# Reading a nanobody interface, swap by swap

The starting design is a 122-residue nanobody set against a PEP-CTERM protein-sorting domain-containing protein from Roseateles, or possibly one domain of it. All structures here, and all effects on binding, come from computer prediction and not from laboratory measurement.

Target: MKKPMQRLAVAGLGLVLSASAAWADAPLLQEGFDGTGLPAGWTVANFSTSPASEGWFRPVSPADTFAAESGAAESYIASSVFTGATDAGGNPMGRIDTMLATAVVSMAEATTLTFSTRTVSGNAYGESLRIGAIVAGSFVELMTINPSLAVGAFPEQWTTYSVTLAAQGEDISGRYYFEYVVPDASVAGNFIGLDSVSVTVSPVPEPTGALLMLSGGALLLAWRRRATRA

Starting nanobody: QVQLQESGGGSVQPGGSLTLSCAASGYTDGIILSGWFRQAPGKENEGVAAIEPPSGRTTYADSVKGRFTISRDNAKDTVYLRMNSLKPEDTAIYYCASRKTYVRRDNFWDYWGQGTQVTVSS

Modelled complex:
Amino acid sequence: MKKPMQRLAVAGLGLVLSASAAWADAPLLQEGFDGTGLPAGWTVANFSTSPASEGWFRPVSPADTFAAESGAAESYIASSVFTGATDAGGNPMGRIDTMLATAVVSMAEATTLTFSTRTVSGNAYGESLRIGAIVAGSFVELMTINPSLAVGAFPEQWTTYSVTLAAQGEDISGRYYFEYVVPDASVAGNFIGLDSVSVTVSPVPEPTGALLMLSGGALLLAWRRRATRA
Amino acid sequence: QVQLQESGGGSVQPGGSLTLSCAASGYTDGIILSGWFRQAPGKENEGVAAIEPPSGRTTYADSVKGRFTISRDNAKDTVYLRMNSLKPEDTAIYYCASRKTYVRRDNFWDYWGQGTQVTVSS
Repeated sequence: MKKPMQRLAVAGLGLVLSASAAWADAPLLQEGFDGTGLPAGWTVANFSTSPASEGWFRPVSPADTFAAESGAAESYIASSVFTGATDAGGNPMGRIDTMLATAVVSMAEATTLTFSTRTVSGNAYGESLRIGAIVAGSFVELMTINPSLAVGAFPEQWTTYSVTLAAQGEDISGRYYFEYVVPDASVAGNFIGLDSVSVTVSPVPEPTGALLMLSGGALLLAWRRRATRA
Repeated sequence: QVQLQESGGGSVQPGGSLTLSCAASGYTDGIILSGWFRQAPGKENEGVAAIEPPSGRTTYADSVKGRFTISRDNAKDTVYLRMNSLKPEDTAIYYCASRKTYVRRDNFWDYWGQGTQVTVSS
């Protein structure tokens, strides 16, 4: 009998495991904005003072802002302080509040939203982005990037974030949303981009067995190996 | 590039009317905002009126509300400023401007005309 230990001996560090082979979670939604306009089933609303547009839009001049994270330069969706009120000199003013919501996805199980966002380089204005979900008609706030609108704190390079919504129960579906909020556009806000949005079912960790196979806490590799060995 | 040319300036008596025109030429696709500015002698440049070509929404300075009307003829790529009930304090060089980007910068307006003089004197 040959020692099978070599397959498990690497487990001392989740080598395991490039659990890369156990990618069980086909995305419920994956959007790189490679088409035109708003993706199918997505919605947008503009709650700004004196709304001037849909609120979220495809970039018109990506050379003047930034290129998409991947693909064609204009293959992302954006929001800006110019989606609301301006004074006679064209200066943004008032509240900006623009919401973009994904197509409907199942939220029966726990799900993870992943997305990338950024603002323009050298931005002299603070930016903020709220992330949440709409579940059975109710709003659930999950995350806010730079809630204080500190200048320089919002990423000026494409940066990826993730947020998890707990299981909402059998037959429950909903939407994830992104909300660009600037309480006073005369002193804050400029232009942000959103790209590489996906929603996956979150893995359910096997509590004790997976933890014992991991020396550094609950590593994803152990969960994926557990899932494949059932 | 976009090139802007104002016309319609001149001299009028108080209470008179003028209509300024701003003709745009060159690559005008994607203009999201057009506007009029004025600079009186010894004063800073000030915004007078703006129009958003996609929506048609207009905005006015408080000093001209009810007297001035901005409008756009999409077929001619021309923006108008109809000025009624003119006062001596409306005397200024009037400039048109346009913008193609949703990004704020130090200079919020991408293109400017050369200006046209409006003089209101008794």

Residues are numbered sequentially along each chain, without an antibody numbering scheme.

The nanobody sits on a surface made mostly of loops. From its CDR3 loop, Y102 and V103 lie against target F191, R104 reaches between target P92, Y125 and N190, and F108 and W109 cover the stretch from target G89 to N91. In CDR2, R57 and T59 meet the loops around target S50 and D87, while framework F37 rests on target G89.

Every swap is in the nanobody. Each variant is built on and compared with the reference, meaning the best design so far.

## 1. P54A and F108P

P54, in CDR2, has no steady contact with the target. F108 packs against target F82 and N91.

The modelled interaction gets much stronger, and this variant becomes the reference. A54 stays clear of the target, P108 settles on target G90, and nanobody R104 gains a hydrogen bond to target Y125. Proline may stiffen CDR3 in a useful shape, though either swap could be responsible.

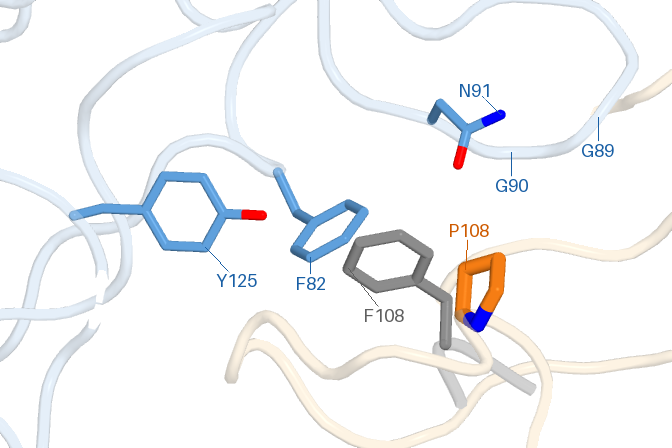
F108P near target F82, G90 and N91, with the old side chain in gray, the new one in orange and the target's residues in blue. The close-ups each come from a single predicted structure, whose polar contacts are dashed; the text goes by what most predictions agree on, which may be fewer bonds.

## 2. T59H and R105K

T59 hydrogen-bonds to the backbone of target T86 and packs on D87. R105 only grazes target D64.

This pair makes the modelled interaction much weaker. H59 keeps the hydrogen bond but packs on T86 instead, and K105 has no steady contact. The nanobody shifts, and its V103 loses target V120. Histidine may be too bulky to sit against this loop as threonine does.

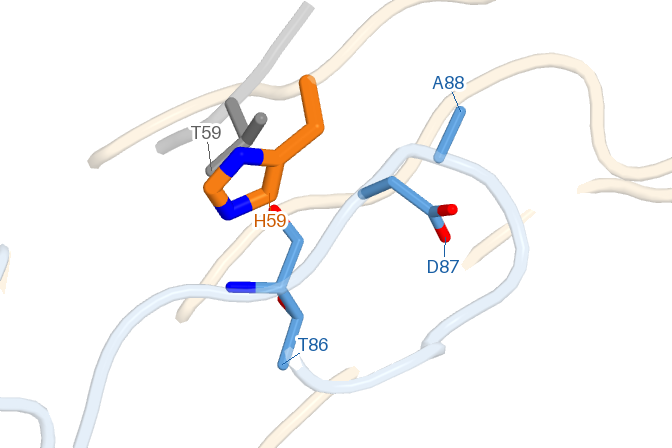
T59H beside target T86, D87 and A88.

## 3. Y102L and R104T

Y102 packs on target F57, S80, F82 and F191, and its backbone hydrogen-bonds to S80. R104 lies against target P92, Y125 and N190, with hydrogen bonds to Y125, N190 and the backbone of A185, S186, A188 and G189.

The result is a much weaker modelled interaction. L102 keeps only F82, and T104 merely brushes the surface. The pose changes, and nanobody R105 moves onto target P92, Y125 and A185. That replacement suggests the site suits arginine, whose long side chain can donate hydrogen bonds to several backbone oxygens at once.

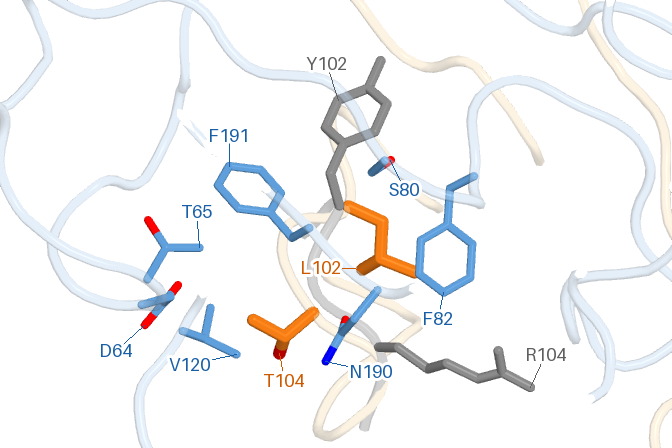
R104T and Y102L among target S80, F82, N190 and F191.

## 4. R57S and R105G

R57 packs on target S50 and P51 and hydrogen-bonds to the P51 backbone. R105 sits just within reach of target D64.

The modelled interaction weakens. S57 hardly reaches P51 and G105 makes no steady contact, although nanobody E52 gains a hydrogen bond to target T86 and R104 gains packing on F82. Serine's short reach is the likelier cost, since R105 had little contact to lose.

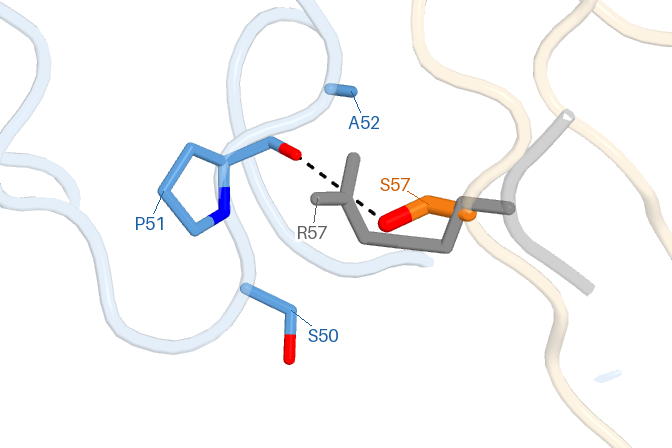
R57S next to target S50, P51 and A52.

## 5. E52K, S55L and Y102R

In CDR2, E52 packs on target A52 and S55 skims the same residue. Y102 lies among the target's phenylalanines.

With these swaps the modelled interaction is far weaker, and the prediction cannot place the nanobody reliably, so there are no new contacts to read. A positive charge may be unwelcome among those aromatic rings, but the charge reversal at 52 could matter too.

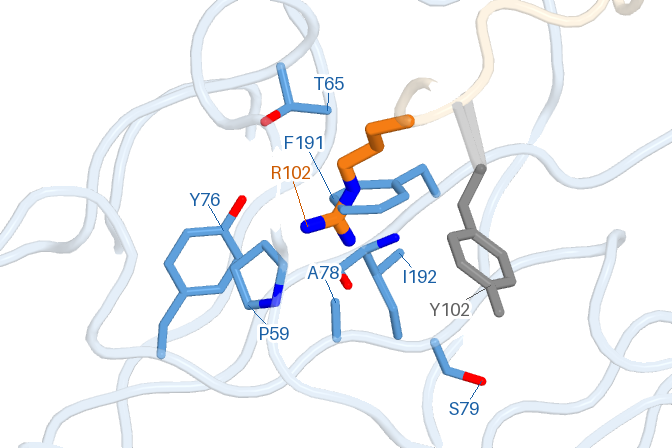
Y102R, with the variant laid onto the earlier design's pose, near target T65, Y76 and F191.

## 6. Y102L and V103N

Beside Y102 and its aromatic partners, V103 packs on target T65, V120 and F191.

Here the modelled interaction becomes much weaker. L102 holds target F57, F191 and the bond to S80, but loses its packing on S80 and F82. N103 gives up V120 and bonds to the target D64 backbone. Extra contacts from CDR2 do not compensate. Leucine is hydrophobic, but it may be a poor substitute for a flat ring.

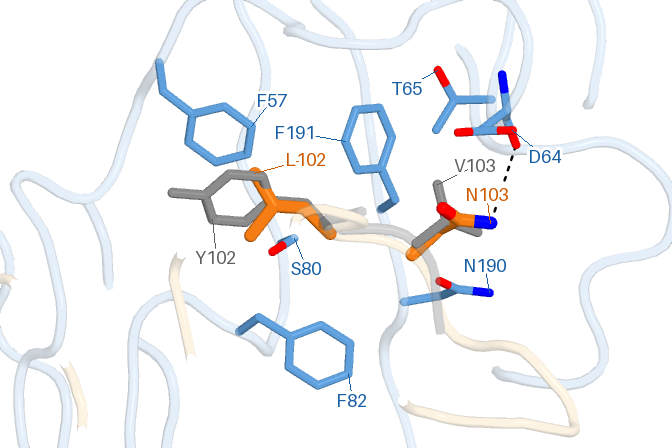
Y102L and V103N by target F57, D64, T65 and F191.

## 7. T59N, Y102R and V103K

T59 holds the target at T86 and D87, while Y102 and V103 share target F191.

The modelled interaction is much weaker, and no trustworthy pose emerges. Adjacent positive side chains plausibly suit this largely nonpolar patch badly, although the part played by T59N cannot be separated out.

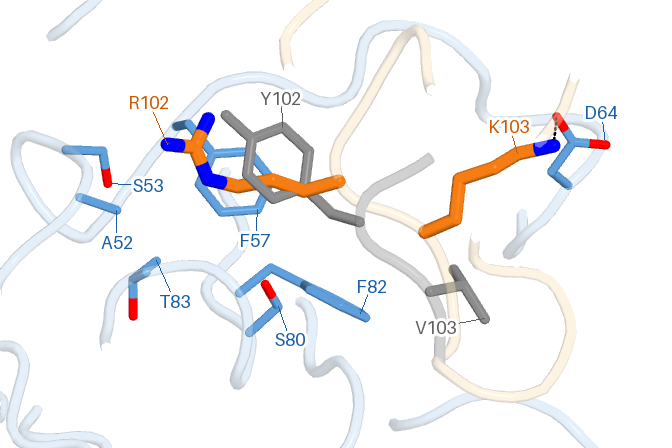
Y102R and V103K, drawn with target F57, D64, S80 and F82.

## 8. R57T and Y102N

R57 leans on target S50 and P51. Y102 spans target F57, F82 and F191 and bonds to S80.

A large weakening of the modelled interaction follows. T57 makes only glancing contact with target S50 and A52. N102 still meets F57 and F191 but loses F82 and S80. Both replacements are smaller, and both probably leave useful surface uncovered.

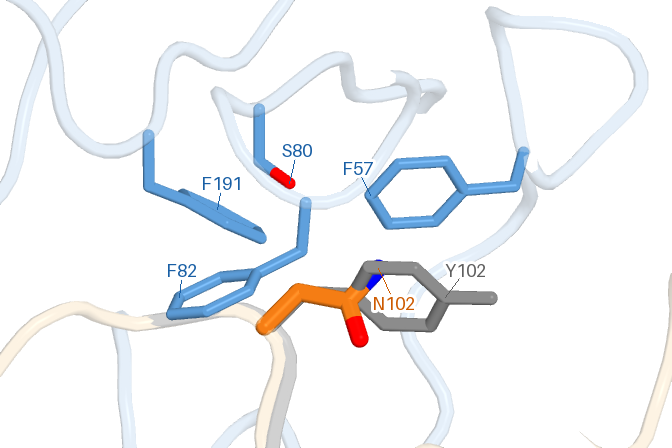
Y102N amid target F57, S80, F82 and F191.

## 9. R57N, R99K and R104L

R57 contacts target S50 and P51, R99 packs on target F82, and R104 bonds along the target loop from A185 to N190.

The modelled interaction comes out far weaker. None of the new side chains keeps a steady contact. The nanobody shifts, its Y102 loses the bond to target S80, and its V103 leaves F191. R105 again takes up contacts that belonged to R104, hinting that CDR3 rearranges to keep an arginine there.

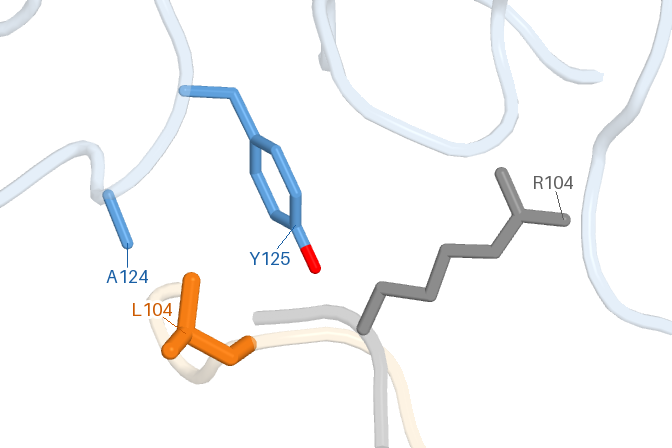
R104L, with the old binder laid onto the new pose, near target A124 and Y125.

## 10. L33F and R104N

L33, in CDR1, lightly touches target T86 and G90. R104 occupies its site between target P92, Y125 and N190.

Together the swaps leave the modelled interaction much weaker. F33 gains packing on target F82 and T86, but N104 scarcely reaches N190. Nanobody R105 stands in once more, and Y102 loses its bond to target S80. Asparagine can donate hydrogen bonds, but it seems too short to make the ones arginine makes.

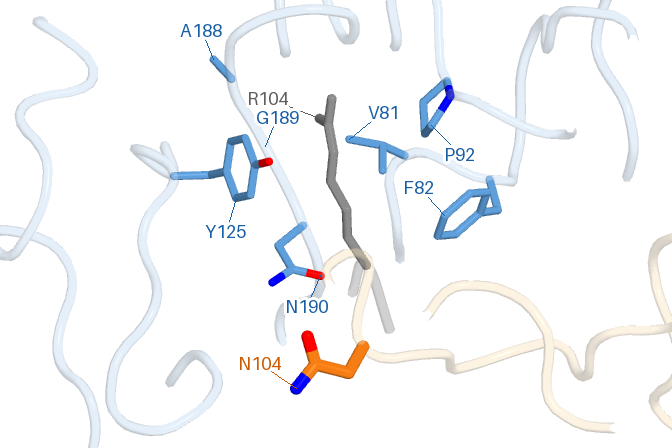
R104N facing target P92, Y125, G189 and N190.

## 11. E52P and R99K

E52 rests on target A52, and R99 on target F82.

The modelled interaction gets stronger, so both swaps enter the reference. P52 and K99 keep the same partners, while nanobody A50 gains packing on target A88 and T59 adds a bond to the D87 backbone. Proline may help shape CDR2 for that loop, though neither swap is tested alone. R99K also appears in variant 9, which suggests the other swaps caused that loss.

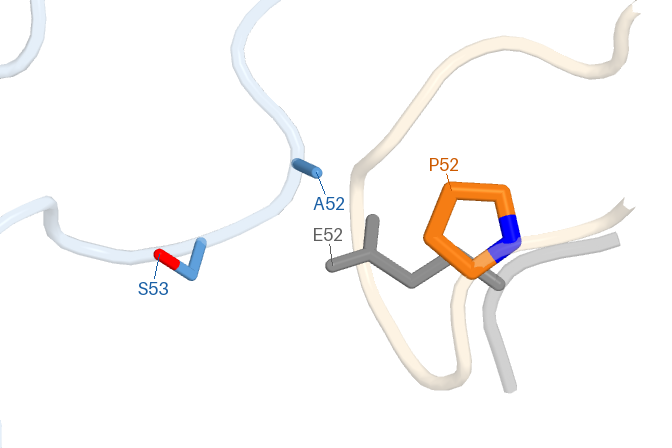
E52P beside target A52 and S53.

## 12. A50V, G56W and R104L

A50 packs on target A88, and G56 grazes target P51 and A52. R104 bonds to target A185, G189 and N190.

Against the updated reference, the modelled interaction is much weaker. V50 keeps A88 and W56 spreads over target P51, A52 and S53, but L104 packs only on V120. The pose moves, with nanobody R105 filling in at target Y125 and A185, and the bonds to D87 and S80 disappear. Added CDR2 packing apparently cannot repay the loss of arginine.

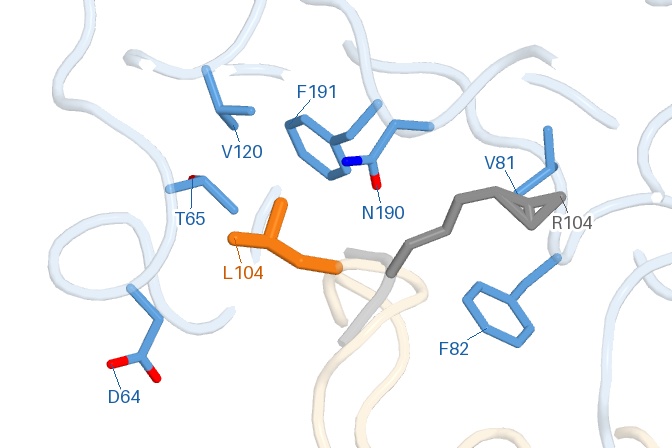
R104L among target F82, V120, N190 and F191.

## 13. T101S, R105G and W109F

T101 packs on target D64, with which R105 now forms a salt bridge. W109 covers target G89 and G90 and hydrogen-bonds to the G89 backbone.

These swaps strengthen the modelled interaction and are carried forward. S101 just brushes target F82, G105 has no steady contact, and F109 keeps only G90. The contacts do not explain the gain, since a salt bridge and a hydrogen bond both vanish. R105G is at least tolerable here, which points further toward R57S as the cost in variant 4.

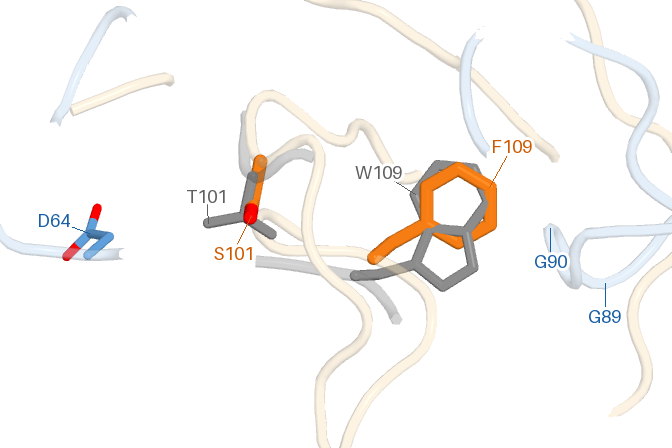
W109F and T101S with target D64, G89 and G90.

## 14. T59H, V103I and R104W

T59 bonds to the backbone of target T86 and D87, and V103 packs on target V120 and F191. R104's side chain bonds to the backbone of target A185, A188 and G189.

The modelled interaction weakens sharply. H59 loses D87, while I103 adds target T65. W104 packs broadly, including on target P92 and Y125, and keeps the backbone bond to N190, but makes none of arginine's side-chain hydrogen bonds. Filling the space is probably not enough, though T59H may share the blame.

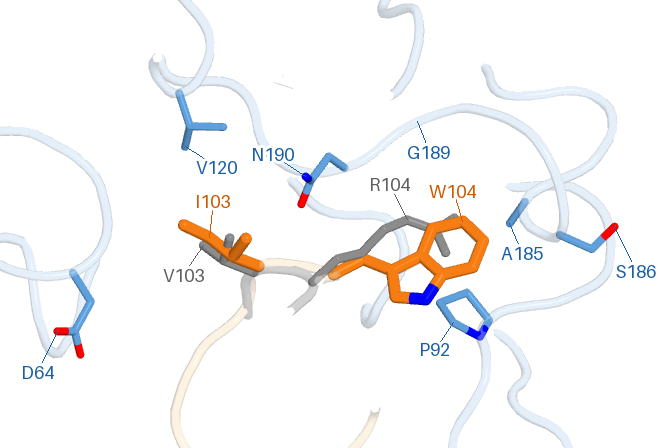
R104W and V103I near target P92, V120, A185 and N190.

## 15. R57Q and V103G

In this reference R57 only skims target S50. V103 sits against target V120 and F191.

This time the modelled interaction is weaker. Q57 gains a hydrogen bond to S50, but G103 is left with faint contacts. Removing valine probably costs hydrophobic packing, and glycine may also loosen the loop.

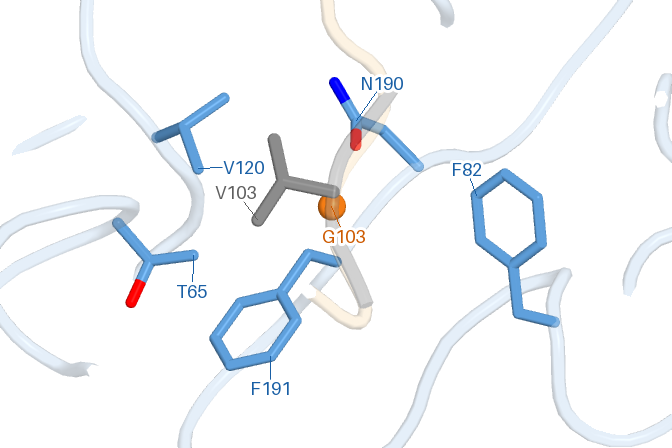
V103G by target T65, V120 and F191.

## 16. Y102H and V103Q

Y102 packs on target F57, S80 and F191 and bonds to S80, with V103 next door on target V120 and F191.

The modelled interaction is essentially unchanged, and the reference stays. H102 keeps F57, F191 and the S80 bond, and adds hydrogen bonds to target D64. Q103 retains valine's packing and bonds to target T65. Nanobody S101 picks up target A63, while R104 loses F82. Histidine preserves a flat ring, and the new polar contacts may offset the lost hydrophobic character.

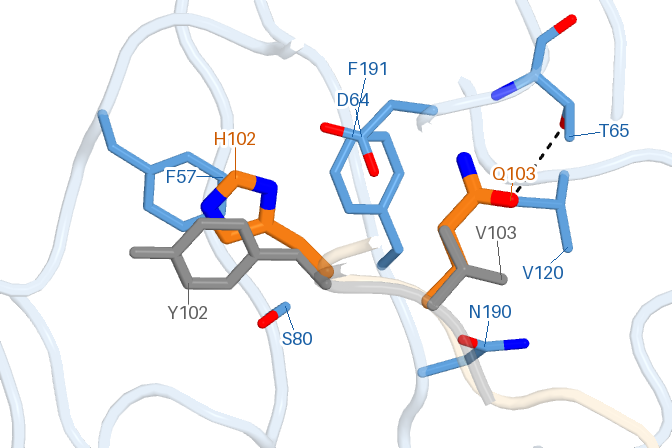
Y102H and V103Q among target F57, D64, T65 and F191.

## What this target wants

The best design is variant 13, which carries E52P, P54A, R99K, T101S, R105G, F108P and W109F. Its modelled interaction is much stronger than that of the starting design, and its interface is predicted with confidence.

Final nanobody: QVQLQESGGGSVQPGGSLTLSCAASGYTDGIILSGWFRQAPGKENEGVAAIPPASGRTTYADSVKGRFTISRDNAKDTVYLRMNSLKPEDTAIYYCASKKSYVRGDNPFDYWGQGTQVTVSS

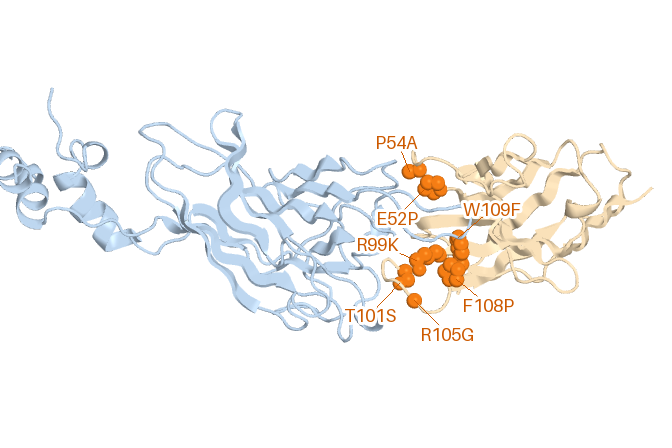
The whole final complex, with the target in pale blue, the nanobody in pale orange and the side chains that differ from the start as orange spheres.

The predictions favor an interface centered on nanobody positions 102 to 104. Position 104 calls for arginine, long enough to lie against target P92 and Y125 while bonding to the backbone around A185 to G189. Position 102 suits a flat ring against target F57 and F191, either tyrosine or histidine paired with Q103. Position 103 wants enough side chain to cover target V120 and F191, as valine and glutamine do.

Around this center, the predictions favor keeping threonine at 59 for the target T86 and D87 backbone, and arginine at 57 near target S50. Prolines at 52 and 108, lysine at 99 and phenylalanine at 109 all arrive in improved variants, but always alongside other swaps, so their individual worth is uncertain.

The changes to avoid are replacing R104, putting leucine, asparagine or arginine at 102, and putting lysine or glycine at 103. These too are seen only in combinations, but in none of them does extra contact elsewhere rescue the predicted binding.